# Designing a minibinder against the phosphocarrier protein HPr

HPr is a small bacterial protein that relays a phosphoryl group in the sugar phosphotransferase system. The site in question is a largely helical surface, with a hydrophobic patch bordered by basic side chains.

The target sequence is: MEREIKEDKMLEFQYVIKDETGLHARPAGMLAKLVKDADCAVTITKGDKSIDAGKLIAVMGLGIHKGDEITVSADDEEVLVRLKEFFETYL

The starting binder, 94 residues long, is: SIEKKVYFVIFIIINLALIMVKRGESQEEIVKTLSSNIELFEEEMEGKLDIPLEVDEDGNIFLIFYFENDNGEEKVEVIFLKKEGDGFTVEYLQ

Predicted structure:
């Protein structure tokens, strides 16, 4: 059985926002709490801008709307699974 | 219910913010008064309501209400005091 050698880089997933209102204040607040409770650095990237997902003000400042593609990055696989579930459930 | 109590607290805090804004109170006075009232409400709600207050680099004030509704679902409500000139406006964000 071959073992795949992973490169030394951050874990991430891409997501296209489906919610009609986008990543607005309420889901941004829920996201920030999830990130803070996980005690893990999480980054959201839209285009060439990257921000700390644990900061509600920064998340809202990205201006994420329906149809926008974002990248969610963290160095904890379990945290990314929970984040992916969050986006699929609320956004 | 807990959820009804939370929305009543939100209502009280919105009206307090509107009064302070109308009186022309400074950002420092608004933050101090809101923080004191928040602490009392959080204590009264016995950990079922958490209301962090955040100020951004432009001087805007965010009140972030974290609670569970009556179905046990996590909810967030946000009140935004937007700095406009020498004063503020109060918005309930969606």
């Amino acid at each position: 059985m071959e073992r795949e050698i992973k490169e030394d880089k951050m874990l991430e997933f891409q997501y296209v926002i489906k919610d009609e209102t986008g990543l607005h204040a309420r889901p941004a607040g829920m996201l920030a709490k999830l990130v803070k409770d996980a005690d893990c650095a999480v980054t959201i990237t839209k285009g060439d801008k990257s921000i700390d997902a644990g900061k509600l003000i920064a998340v809202m400042g990205l201006g994420i709307h329906k149809g926008d593609e974002i990248t969610v990055s963290a160095d904890d696989e379990e945290v990314l699974v929970r984040l992916k579930e969050f986006f699929e459930t609320y956004l | 219910s807990i959820e009804k109590k939370v929305y009543f607290v939100i209502f009280i805090i919105i009206n307090l913010a509107l009064i302070m804004v109308k009186r022309g109170e400074s950002q420092e006075e608004i933050v101090k008064t809101l923080s004191s009232n928040i602490e009392l409400f959080e204590e009264e709600m016995e950990g079922k309501l958490d209301i962090p207050l955040e100020v951004d680099e432009d001087g805007n004030i965010f009140l972030i209400f974290y609670f569970e509704n009556d179905n046990g679902e996590e909810k967030v409500e946000v009140i935004f005091l937007k700095k406009e000139g020498d004063g503020f406006t109060v918005e309930y964000l969606q």

All structures and binding effects here are computed, and it would take experiments to confirm them.

The binder meets HPr with its β-sheet. Binder Asp56 and Phe62 lie against target Ile57, and binder Ile64 against target Leu56. Binder Tyr66 hydrogen-bonds to the backbone of target Gly29 and leans on target Lys33. Along the binder's third strand, Val76 covers target Gly29 and Met30, Glu77 forms a salt bridge with target Arg26, and Val78 touches target Ala25. In the binder's tail, Leu93 also meets Ala25, while Gln94 hydrogen-bonds to target His24, Ala25 and Arg26.

Each round mutates the baseline, meaning the best design so far.

## Round 1: V76A and L93Y

Here's what V76A with L93Y does to this binder: it sharply lowers predicted affinity. The variant has no reliable placement on HPr. Alanine would cover less of target Gly29 and Met30, and tyrosine may be too bulky beside target Ala25, but the two effects cannot be separated. Neither mutation is kept.

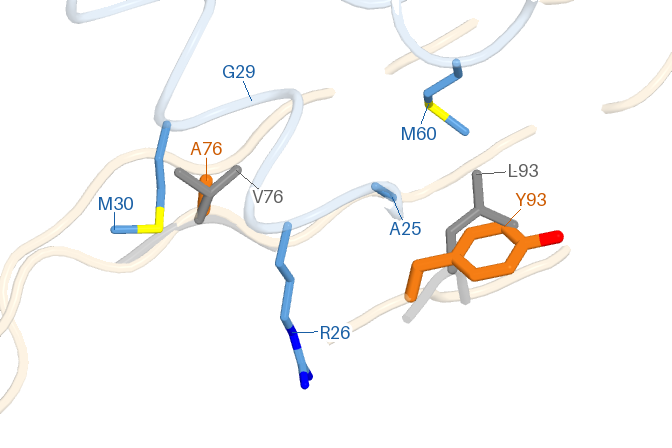
V76A and L93Y, with old side chains in gray, new ones in orange, and target Ala25, Arg26, Gly29, Met30 and Met60 in blue. These views use one predicted model apiece and draw its polar contacts as dashes; a bond that most other predictions lack is treated as absent in the text.

## Round 2: V21A

Were the binder to take on V21A, the expected result would be improved binding. This position in the first helix makes no lasting contact with HPr as either residue. Elsewhere, binder Glu54 settles against target Leu56 and gains hydrogen bonds to the backbone of Leu56 and Ile57, while binder Val76 loses its packing against target Gly29 and Met30. Perhaps the smaller side chain indirectly shifts how the sheet sits. V21A joins the baseline.

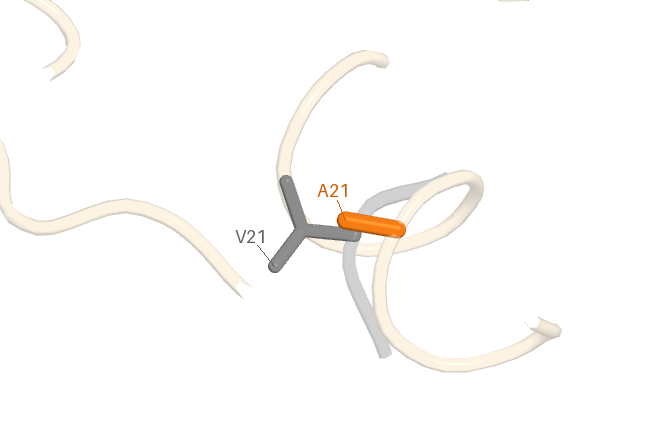
V21A, with no target residue near enough to be drawn.

## Round 3: E54A

Relative to the baseline, E54A makes the modelled interaction much weaker. On the binder's first strand, Glu54 lies along target Lys55, Leu56 and Ile57 and bonds to the backbone of the latter two. These begin a helix, where exposed amide groups should welcome a carboxylate. Alanine cannot make those bonds, and no convincing complex emerges. Glu54 stays.

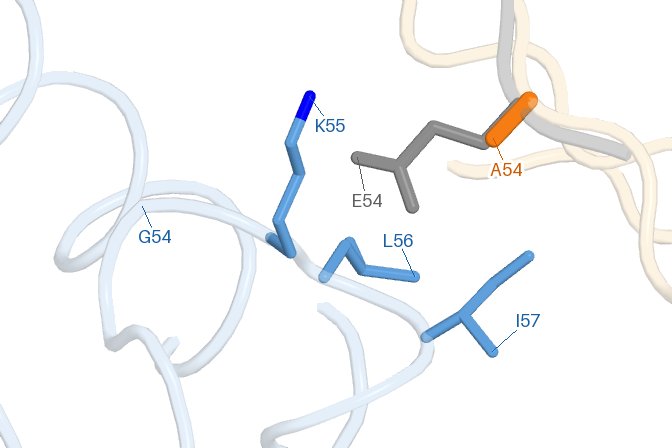
E54A beside target Gly54, Lys55, Leu56 and Ile57.

## Round 4: E54D

What E54D does is greatly lower the computed affinity. Aspartate still touches target Ile57, but loses both backbone hydrogen bonds and the packing against target Lys55 and Leu56. It has the same charge on a chain one methylene shorter, so reach appears to matter. The baseline is unchanged.

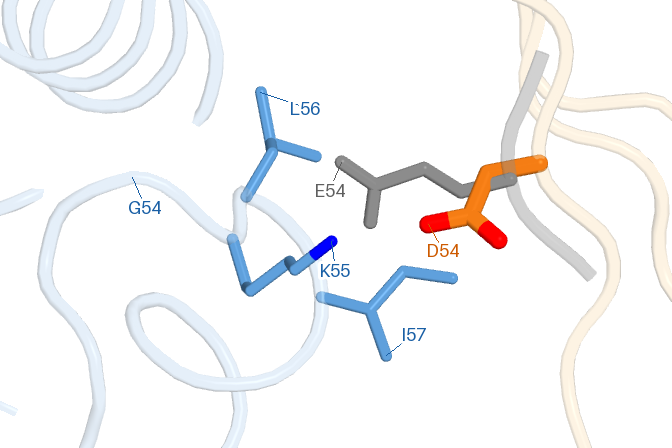
E54D with target residues Gly54 through Ile57.

## Round 5: E54L and Q94S

With E54L and Q94S, the predicted result would be a large loss of binding. No dependable binding mode is found. Leucine cannot replace glutamate's hydrogen bonds, whereas binder Gln94 bonds to target His24 and Ala25 through its main chain, which serine also has. That makes E54L the likelier cause, though the pair doesn't establish it. Both are dropped.

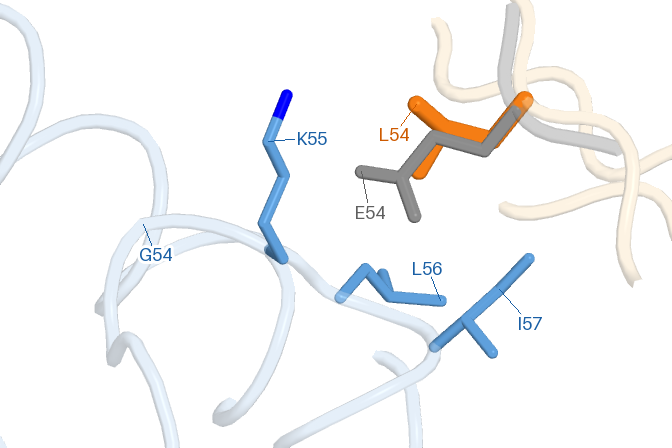
E54L next to target Gly54, Lys55, Leu56 and Ile57.

## Round 6: L93M

Compared with the baseline, L93M makes the predicted interaction weaker. Methionine in the binder's tail keeps leucine's contact with target Ala25 and also reaches target Met60, so the contacts alone don't explain the loss. Ordering a more flexible side chain may cost more than the added contact returns. Leu93 stays.

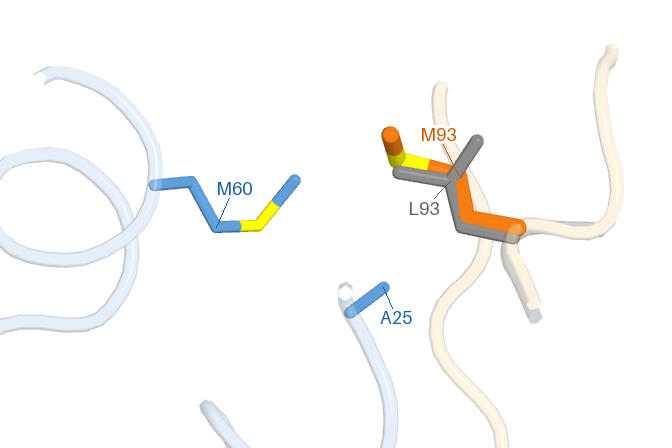
L93M near target Ala25 and Met60.

## Round 7: L49F

Here's what L49F does: it leaves predicted affinity about the same. Neither side chain at this binder loop position engages HPr consistently, so the aromatic ring seems to be tolerated without adding anything. The baseline keeps Leu49.

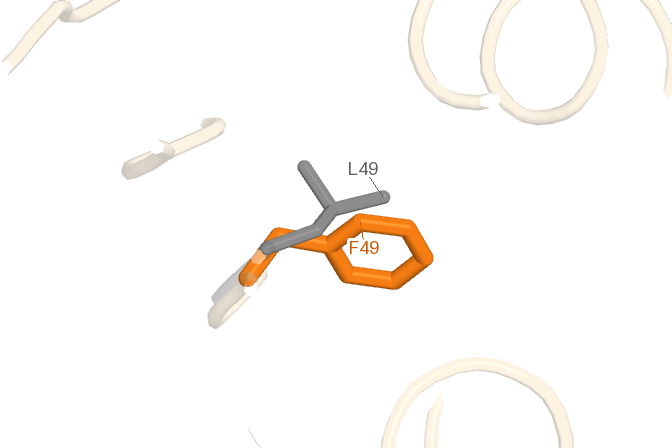
L49F, with no target residue close enough to show.

## Round 8: I64L and V78I

Were the binder to adopt I64L and V78I, the result would be better computed binding. On neighbouring binder strands, residue 64 still rests against target Leu56, and residue 78 against target Ala25 and Leu56. The salt bridge from binder Glu77 to target Arg26 is lost.

Moving a branch at 64 and adding a carbon at 78 plausibly gives a snugger hydrophobic fit around Leu56, although this round cannot divide the credit. Both mutations are carried forward.

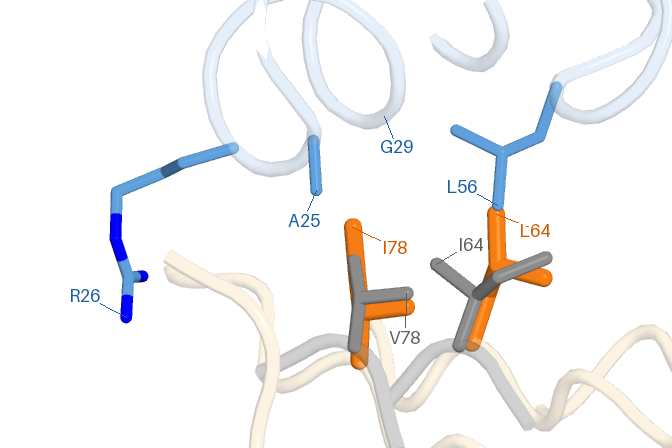
I64L and V78I facing target Ala25, Arg26, Gly29 and Leu56.

## Round 9: P52V

Relative to the baseline, P52V makes the modelled interaction stronger. Binder Pro52 only grazes target Lys36, whereas valine sits properly against it. Valine also suits a β-strand much better than proline, so the gain may reflect both the contact and a more regular first strand. P52V enters the baseline.

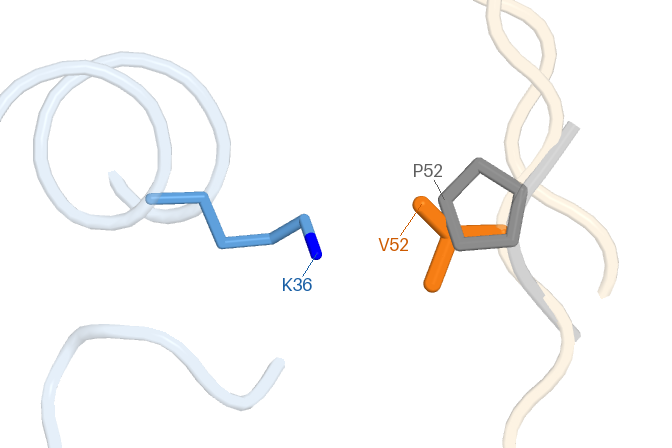
P52V beside target Lys36.

## Round 10: L64I

The effect of L64I on this binder is to lower predicted affinity. This restores the starting residue while leaving binder Ile78 in place, so it isolates a benefit of Leu64 in the current design. Both isomers contact target Leu56, which suggests that the difference lies in shape, with leucine's more distant branch fitting better. Leu64 is retained.

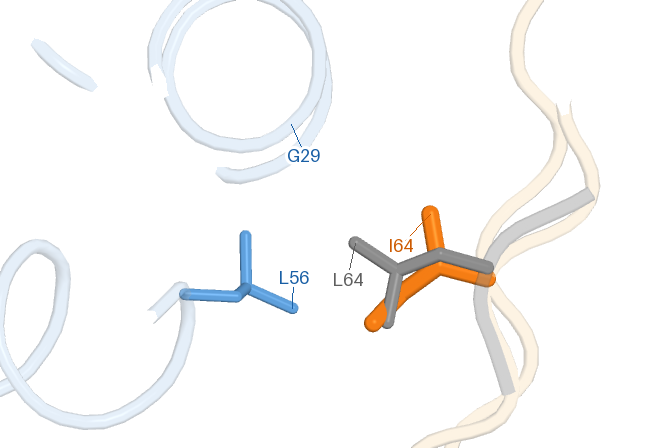
L64I with target Gly29 and Leu56.

## Round 11: N60S and L64N

Should the binder take on N60S and L64N, a large loss of binding would be expected. The variant finds no well-defined position on HPr. Binder Asn60 has no persistent target contact, while Leu64 lies against target Leu56. Putting a polar amide against that hydrocarbon is the more probable problem, though N60S is not tested alone. Neither is adopted.

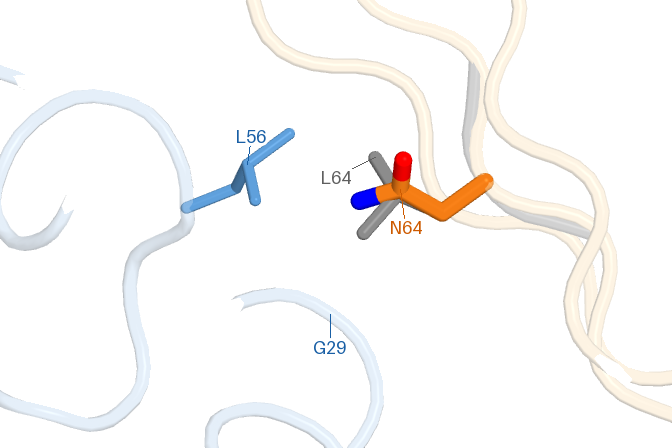
L64N near target Gly29 and Leu56.

## Round 12: D50Y and L93A

Against the baseline, D50Y with L93A makes the computed interaction far weaker. Tyrosine cannot preserve the salt bridge between binder Asp50 and target Lys33, and alanine removes most of the side chain that meets target Ala25. Either could be responsible, and the complex is too uncertain to read new contacts from. The baseline stands.

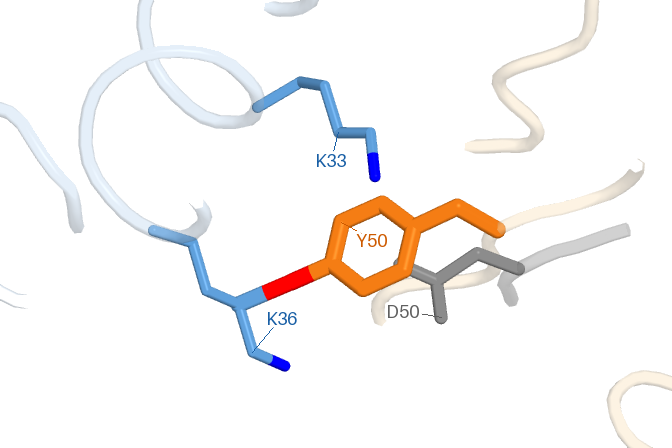
D50Y beside target Lys33 and Lys36.

## Round 13: E54W

Here's what E54W does to the binder: it cuts predicted affinity steeply. No trustworthy bound arrangement remains. The indole offers plenty of surface, but it cannot accept glutamate's hydrogen bonds from the backbone of target Leu56 and Ile57, and it may also crowd the site. Glu54 is kept.

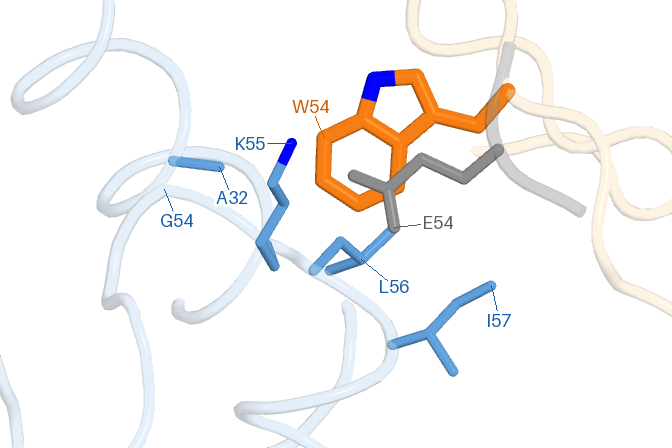
E54W among target Ala32, Gly54, Lys55, Leu56 and Ile57.

## Round 14: E39K

Were the binder to carry E39K, there would be essentially no change in predicted binding. The position is on the binder's second helix, and neither residue holds a contact with HPr, which probably explains why reversing the charge matters so little. It is not carried forward.

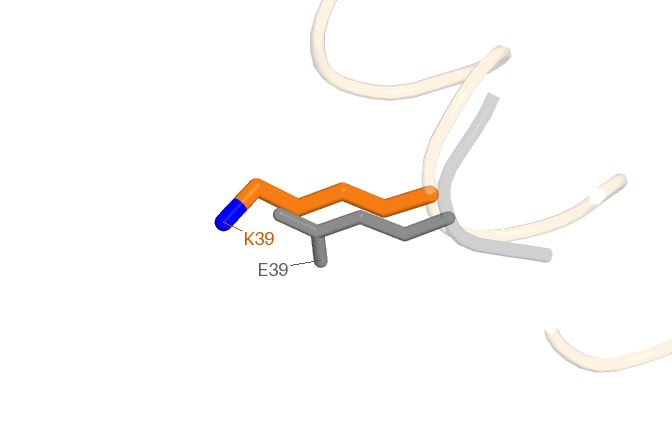
E39K, with no target residue within drawing range.

## Round 15: E54Y and Q94A

Relative to the baseline, E54Y with Q94A makes the modelled interaction much weaker. Tyrosine rests on target Leu56 and Ile57 without bonding to their backbone, and binder Ile78 loses touch with Leu56. Binder Ala94 gives up glutamine's side-chain bond to target Arg26, but its main chain keeps the bond to target Ala25 and adds bonds to His24 and Arg26. Losing glutamate is the likelier cause, given the single substitutions there. Both mutations are discarded.

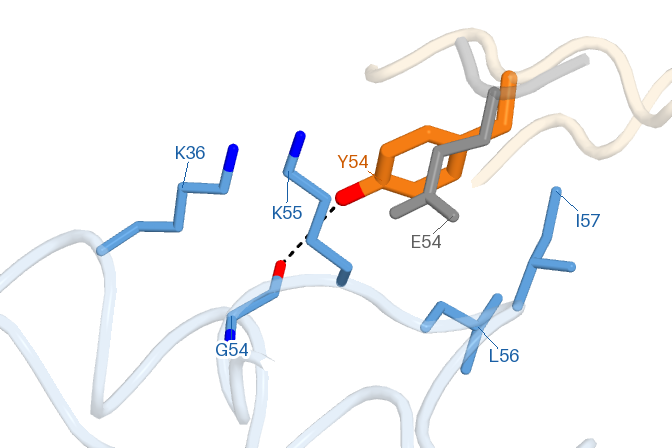
E54Y with target Lys36, Gly54, Lys55, Leu56 and Ile57.

## Round 16: E54F

E54F lowers the computed affinity by a wide margin. The ring contacts target Leu56 and Ile57 but cannot hydrogen-bond to their backbone. Binder Asp56 comes away from target Ile57, and binder Ile78 from target Leu56. Binder Gln94 gains main-chain bonds to target His24 and Arg26, which apparently do not compensate. The baseline keeps its glutamate.

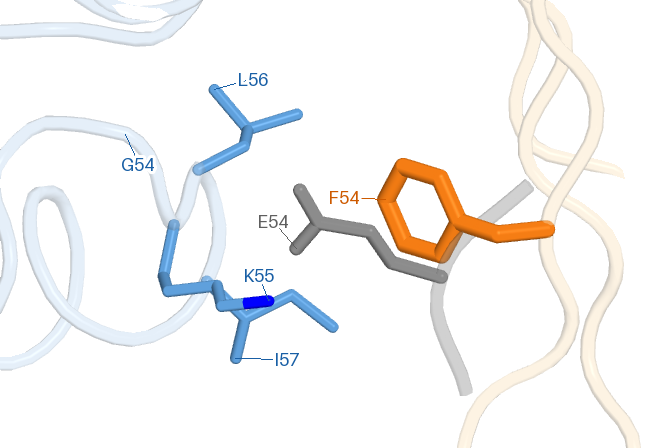
E54F alongside target Gly54, Lys55, Leu56 and Ile57.

## Round 17: E43K

With E43K, binding would be expected to stay about the same. This charge reversal is also on the binder's second helix, with no sustained target contact before or after, so HPr presumably feels little of it. The baseline is unchanged.

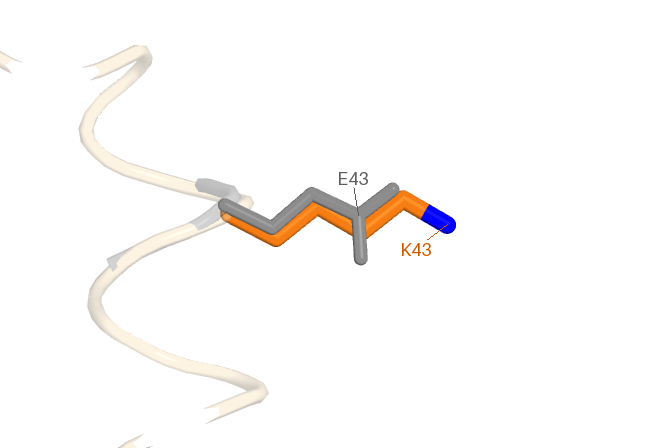
E43K, with no target residue near enough to appear.

## The resulting design

The best design carries V21A, P52V, I64L and V78I, and is predicted to bind far better than the starting one, with a confidently modelled interface.

Its sequence is: SIEKKVYFVIFIIINLALIMAKRGESQEEIVKTLSSNIELFEEEMEGKLDIVLEVDEDGNIFLLFYFENDNGEEKVEIIFLKKEGDGFTVEYLQ

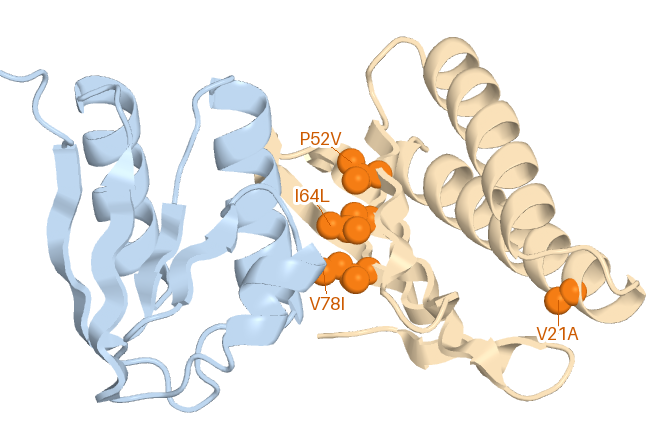
The whole final complex, with HPr in pale blue, the binder in pale orange, and the side chains changed by V21A, P52V, I64L and V78I as orange spheres.

## What HPr wants from a binder

Most clearly, the predictions favor glutamate at binder position 54, where it reaches the backbone of target Leu56 and Ile57. Every variant that replaces it fares far worse, even with aspartate.

They also favor a closely fitted hydrophobic surface around target Leu56, Ile57 and Ala25, supplied by binder Phe62, Leu64, Ile78 and Leu93. Leucine is preferred to isoleucine at 64 and to methionine at 93, while Ile78's own contribution remains unresolved. Valine is preferred to proline at binder position 52, beside target Lys36, and alanine to valine at 21, apparently through an indirect effect.

Around this patch, the model pairs binder Asp50 with target Lys33, binder Tyr66 with target Gly29 and Lys33, binder Val76 with target Arg26 and Met30, and binder Gln94 with target Ala25 and Arg26. These are sensible to preserve, though none is tested alone.

The predictions argue against trading binder Glu54's hydrogen bonds for bulk and, less certainly because the mutations come in pairs, against a polar residue at 64 or alanine at 76 or 93. Changes away from the interface at 39, 43 and 49 offer no predicted gain.